# Side-chain replacements in a minibinder against an HRDC domain protein

The target is an HRDC domain protein from Gammaproteobacteria.

Target sequence: MTNMMRFQLFTLAFDPITERFNDEAVQDFLADKEVESISDHFFVRGAMPYLTLVVCYRPQGPTPSAPVPEPKGGRQRDESWRDALGKDDWPLFNTLRDWRGEKARAEGIPPYVICNNRQLTEVVSKRPKTLAELGHIDGFGDAKLKKYGPQILSIIARAGSAPPQESGHAAQ

Starting binder sequence: SYDRDFERLDRRFERQVETMAEAYKEIQGLEDVSLEEAKRIIREQWREEKPIIARLFEKYPDADVPEISAEGVTVEFERD

Backbone model:
């Protein structure tokens, strides 16, 4: 099996806020792989640009010199982000999650372009009150702050009131 | 070559679309996105990946049948 090679396809959606294709998952996949080549295929679907990367690599990458990385994603769900949420954090988390779903659908973009659950958890844990504080959270650069920051901060500020109405607001 | 027939490949894809959609939600950290929405996304990606796969088999006619799984689309081949 010394010459076994694989192609893996990654299809990335354009992030119109950062004006980039986010390749973080590709970099994570390749961290322990011996890469032979990467080619790209650009296309537009429904006015959204996409980039499909075709990565050629050897399956058994070189032995890592650093500590063994965490699981590469897989069948066992990594739900450690849930453990960072306290009982009182769940109403805010659910509100932000519902907001993300609505924005993603309204804008015709994949939900992860806005943020993932780990980023939402960090927002809930830190409860930023200003755009500057929100910008210290990984994944919230200037473009995302400009587009989504005021709405996120408004949601956080409203959750600071004691009586949440979490049961009826999923549609928002 | 038999497994390069895209009708057969489409059937293999459809048998895996739910598994791929579940993996998509986990990898993107979007466990709260509905399975049906994730399936829609995966099917849209598949439509665009098929011509890329066809082009790969033009360049590597001896490649193995594409494997479609939770990991996505993988094509294995042996290089001399």

All structures and binding outcomes described here come from computation, not from experiment.

## 1. D32E, E49D and L56Y

The first candidate combines D32E, E49D and L56Y, and predicted binding is much weaker. In the starting binder, loop residue Asp32 forms salt bridges with target Arg97 and Arg100. On the binder's second helix, Glu49 hydrogen-bonds to target Thr11, while Leu56 rests against target Phe7 and Val54.

The candidate cannot be placed reliably on the target. A shorter aspartate may fall short of its partner, or tyrosine may crowd a hydrophobic site, but these effects cannot be separated. The starting design is retained.

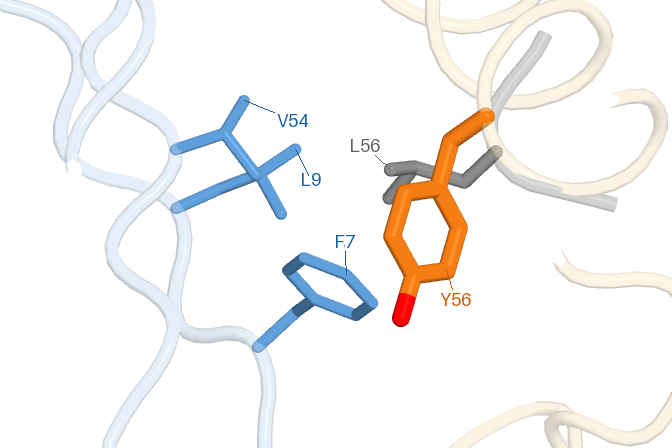
L56Y overlaid on the earlier pose, with the old side chain gray, the new one orange, and target Phe7, Leu9 and Val54 blue. In every panel, a dashed line is a polar contact in that particular model; the text goes by what most predictions agree on, which may be fewer bonds.

## 2. T74W

T74W, in the binder's second strand, is predicted to be neutral. Threonine touches target Arg6 and hydrogen-bonds to target Gln8; tryptophan lies against both but lacks the bond. The binder shifts, its Tyr24 and Gln28 leaving target Tyr112 as its Glu44 meets target Arg45. Gains and losses appear to cancel, and threonine stays.

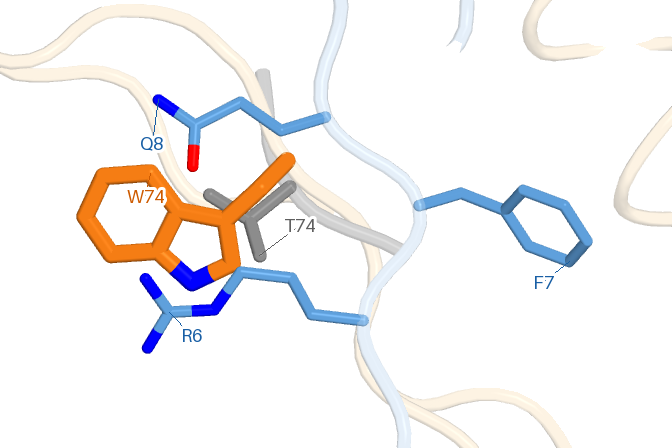
T74W beside target Arg6, Phe7 and Gln8.

## 3. V75I

With V75I, one position along the same strand, predicted affinity increases. Valine and isoleucine both pair with the backbone of target Phe7 and nestle against that residue. Isoleucine keeps the β-branching that suits a strand, and its extra carbon may fill the space more fully. Binder Glu44 also gains contact with target Arg45. This candidate becomes the best design so far.

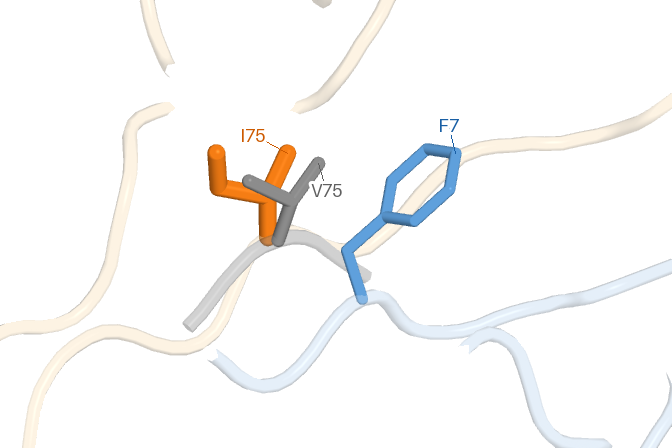
V75I beside target Phe7.

## 4. M20I

M20I, in the binder's first helix, gives a poorer predicted binder and is set aside. Neither side chain keeps contact with the target, so the interface offers no explanation. A β-branched residue may simply fit this helix less comfortably than flexible methionine.

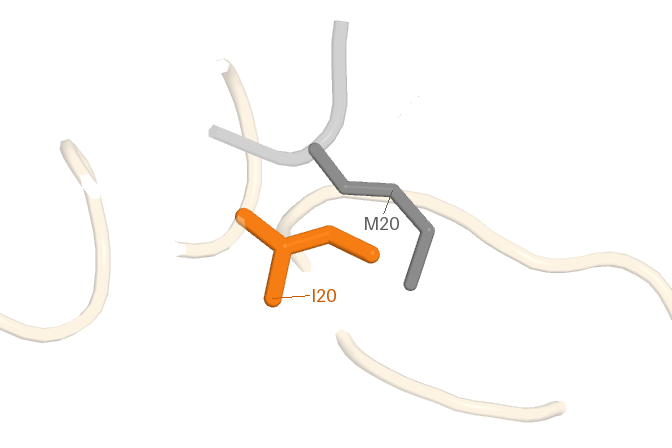
M20I, with no target residue near enough to be drawn.

## 5. L30F

The modelled interface deteriorates with L30F, in the loop after the binder's first helix. Leucine lies against target Pro111 and Tyr112, whereas phenylalanine finds no lasting partner and the binder changes position. In this arrangement, the rigid ring seems unable to reproduce leucine's hydrophobic fit. Leucine is kept.

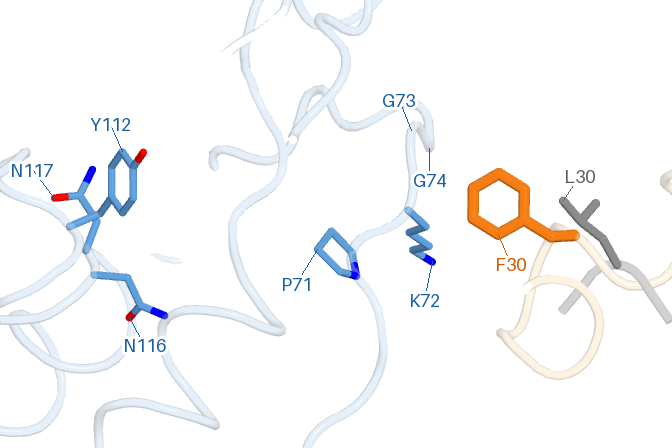
L30F with nearby target residues, including Tyr112, Asn116 and Asn117.

## 6. E48K

E48K reverses a charge on the binder's second helix, and predicted affinity decreases sharply. In the best design so far, binder Glu48 leans on target Phe43; in the starting design it also forms a salt bridge with target Arg45. No dependable binding arrangement emerges for lysine. Repulsion from that arginine is a plausible cause, and the replacement is dropped.

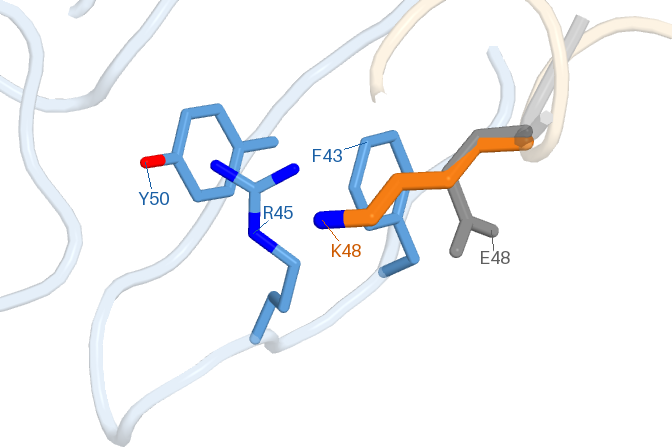
E48K overlaid on the earlier pose, with target Phe43, Arg45 and Tyr50.

## 7. P66I

Predicted binding is stronger with P66I, in the binder's first strand. Proline has no persistent target contact, but isoleucine reaches target Arg6, whose long aliphatic stem offers a surface for nonpolar groups. Removing proline also restores a backbone NH, which may favor the strand. Although the binder moves and its Leu56 parts from target Val54, P66I is carried forward with V75I.

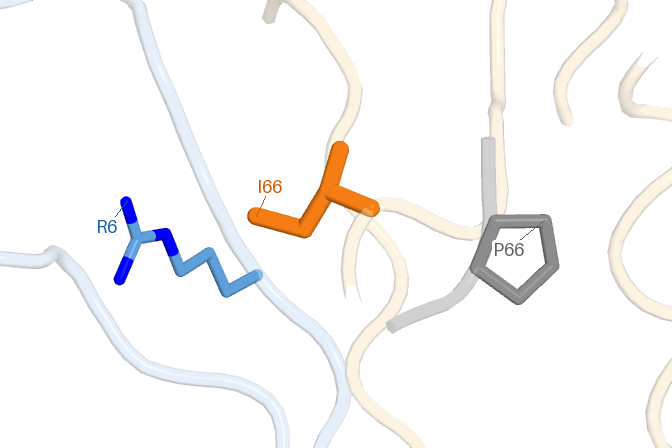
P66I beside target Arg6, with the old binder overlaid on the new pose.

## 8. Q28P

Q28P, at the end of the binder's first helix, leaves predicted affinity essentially unchanged. By now the glutamine has no stable target partner, and proline acquires none, which may explain the tolerance. Elsewhere, binder Glu78 exchanges target Asn3 for Thr2, binder Val73 loses its hydrogen bond to target Gln8, and binder Thr74 leaves target Arg6. The replacement is not adopted.

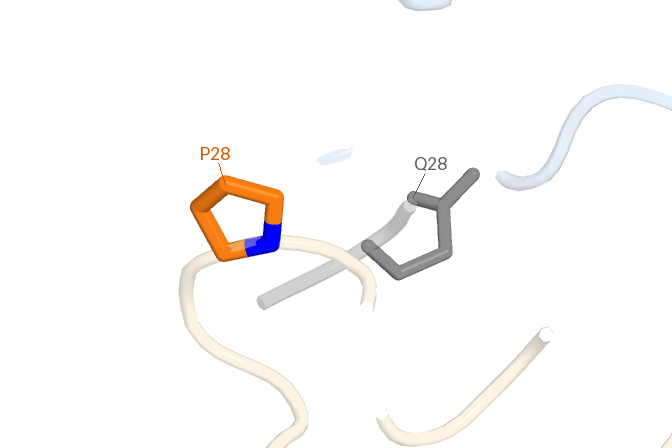
Q28P with the old binder overlaid on the new pose and no target residue within drawing range.

## 9. L30F

L30F is tried again, now with P66I present, and is predicted to be neutral. Binder Leu30 no longer engages the target, so unlike in candidate 5 it has no contact to forfeit. Phenylalanine reaches target Ala13, while binder Glu78 separates from target Asn3, with no net benefit. The cost of a replacement apparently depends on what the original residue is doing at the time. Leucine remains.

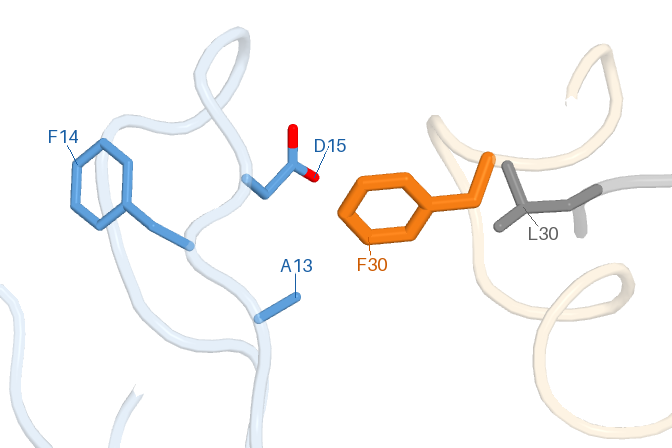
L30F near target Ala13, Phe14 and Asp15.

## 10. E49F, E71Q and F77H

Together, E49F, E71Q and F77H make a far poorer predicted binder. Beforehand, binder Glu49 touches target Leu9 and hydrogen-bonds to Thr11, and the backbone of binder Glu71 bonds to target Gln8. Binder Phe77, in the second strand, pairs with the backbone of target Met5 and sits among target Met5, Arg6, Phe7 and Cys56.

The new complex is too uncertain for contacts to be assigned. Phenylalanine cannot make glutamate's hydrogen bond, and histidine may be too polar for a largely hydrophobic site, but no single replacement can be blamed. All are discarded.

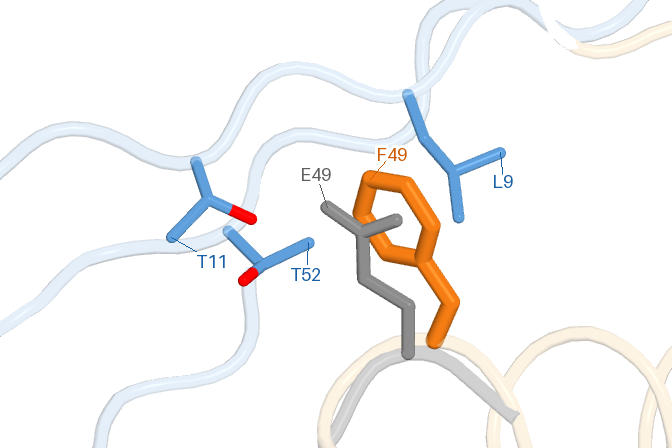
E49F overlaid on the earlier pose, with target Leu9, Thr11 and Thr52.

## 11. R55E

Predicted binding holds steady with R55E, on the binder's second helix. Arginine and glutamate alike only graze target His41. This position seems too peripheral for its charge to matter much, in contrast to binder position 48. The best design so far keeps arginine.

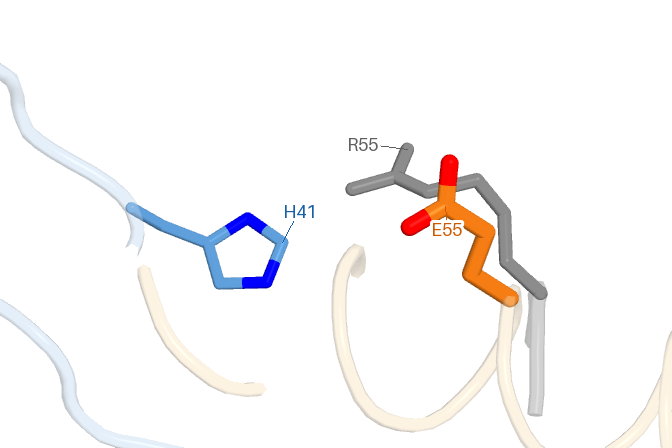
R55E near target His41.

## 12. T74E

The strand replacement T74E is predicted to be deleterious and is rejected. Threonine's contact with target Arg6 and hydrogen bond to target Gln8 both disappear, and glutamate forms no lasting interaction despite the nearby positive charge. The binder shifts, and its Val73 also loses a backbone hydrogen bond to target Gln8. Since tryptophan is tolerated in candidate 2, keeping some contact here probably matters more than threonine's particular bond.

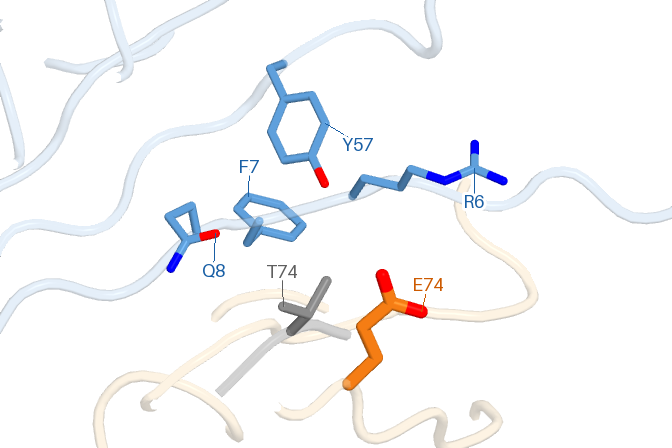
T74E with target Arg6, Phe7, Gln8 and Tyr57.

## 13. E71A, E76L and F77K

When E71A, E76L and F77K are combined, the modelled interface deteriorates severely, leaving no trustworthy placement of the binder. Leucine cannot maintain the salt bridge from binder Glu76 to target Arg6, and lysine would bring a charge into the nonpolar surroundings of binder Phe77. Both candidates that alter this phenylalanine fare badly, which suggests that it matters, although neither isolates it. None of these replacements is kept.

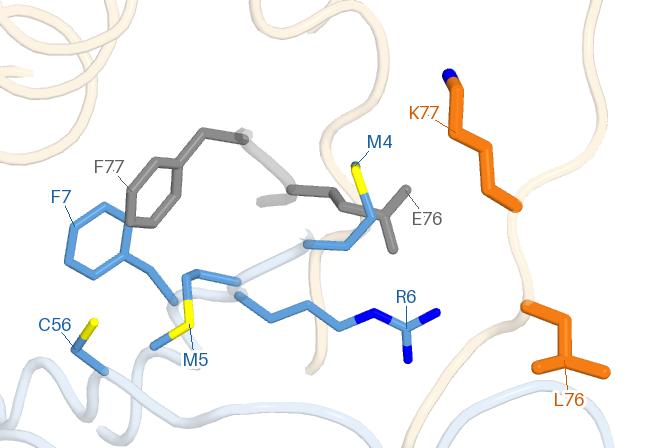
F77K and E76L overlaid on the earlier pose, with target Met4, Met5, Arg6, Phe7 and Cys56.

## 14. L30F, A70P and E71L

With the loop replacements L30F, A70P and E71L, the modelled interface improves. Binder positions 30 and 70 have no sustained target contact before or after. At binder position 71, a backbone hydrogen bond to target Gln8 gives way to contact between leucine and target Phe10 and Phe29.

Covering these aromatic rings is a plausible source of the gain, and proline may stiffen the loop, but the contributions are not separable. In addition, binder Gln45 meets target Tyr50, and binder Arg47 no longer sits close to the like charge of target Arg45. All three replacements are carried forward.

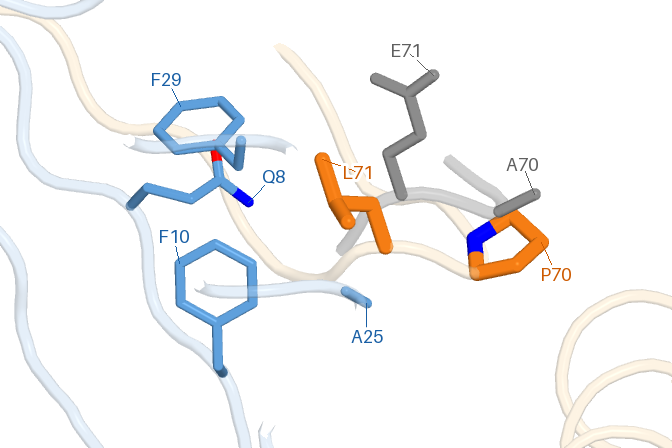
E71L and A70P with target Gln8, Phe10, Ala25 and Phe29.

## 15. Q28P

Applied to the updated binder, Q28P is again predicted to be neutral. Glutamine has no regular target partner and proline merely brushes target Asn22, so this helix end appears to contribute little. Glutamine is retained.

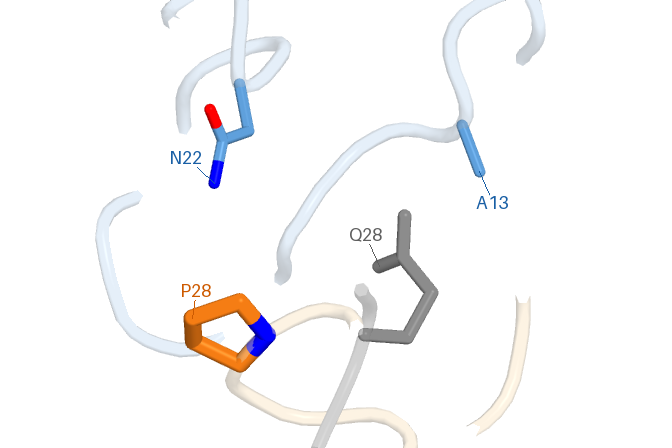
Q28P near target Ala13 and Asn22.

## The resulting design and what the predictions favor

Candidate 14 is the best design overall. It carries L30F, P66I, A70P, E71L and V75I, and its predicted binding is much stronger than that of the starting design.

Final binder sequence: SYDRDFERLDRRFERQVETMAEAYKEIQGFEDVSLEEAKRIIREQWREEKPIIARLFEKYPDADVIEISPLGVTIEFERD

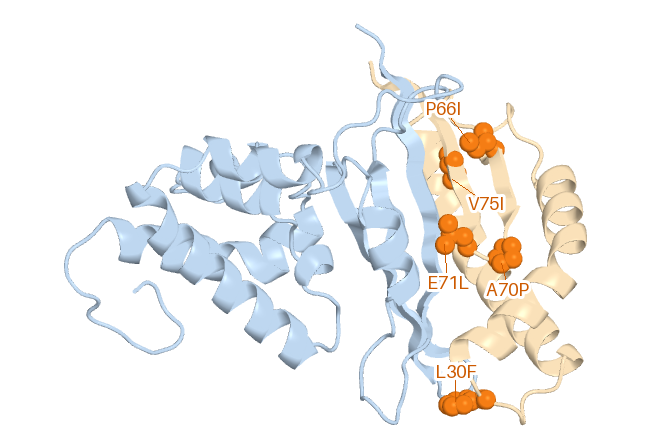
The whole final complex, with the target pale blue, the binder pale orange, and side chains that differ from the start as orange spheres.

The predictions favor a binder strand whose positions 73, 75, 77 and 79 pair with the backbone of target Leu9, Phe7, Met5 and Asn3, respectively. Hydrophobic side chains accompany this pairing: binder Ile75 and Phe77 around target Phe7, binder Ile66 against target Arg6, and binder Leu71 against target Phe10 and Phe29. The modelled complex also retains salt bridges from binder Glu76 to target Arg6 and from binder Arg79 to target Glu36.

The binder's second helix supplies most of the remaining interface. Its Glu48 complements target Arg45, its Glu49 hydrogen-bonds to target Thr11, and its aliphatic Ile52, Ile53 and Leu56 cover the target's strands.

The predictions disfavor lysine at binder position 48, glutamate at 74 and isoleucine at 20. Polar residues in place of binder Phe77 and changes to binder Glu49 also look risky, though that evidence comes only from combined replacements. Binder positions 28 and 55 tolerate the changes tried, as does position 30 once its leucine no longer engages the target.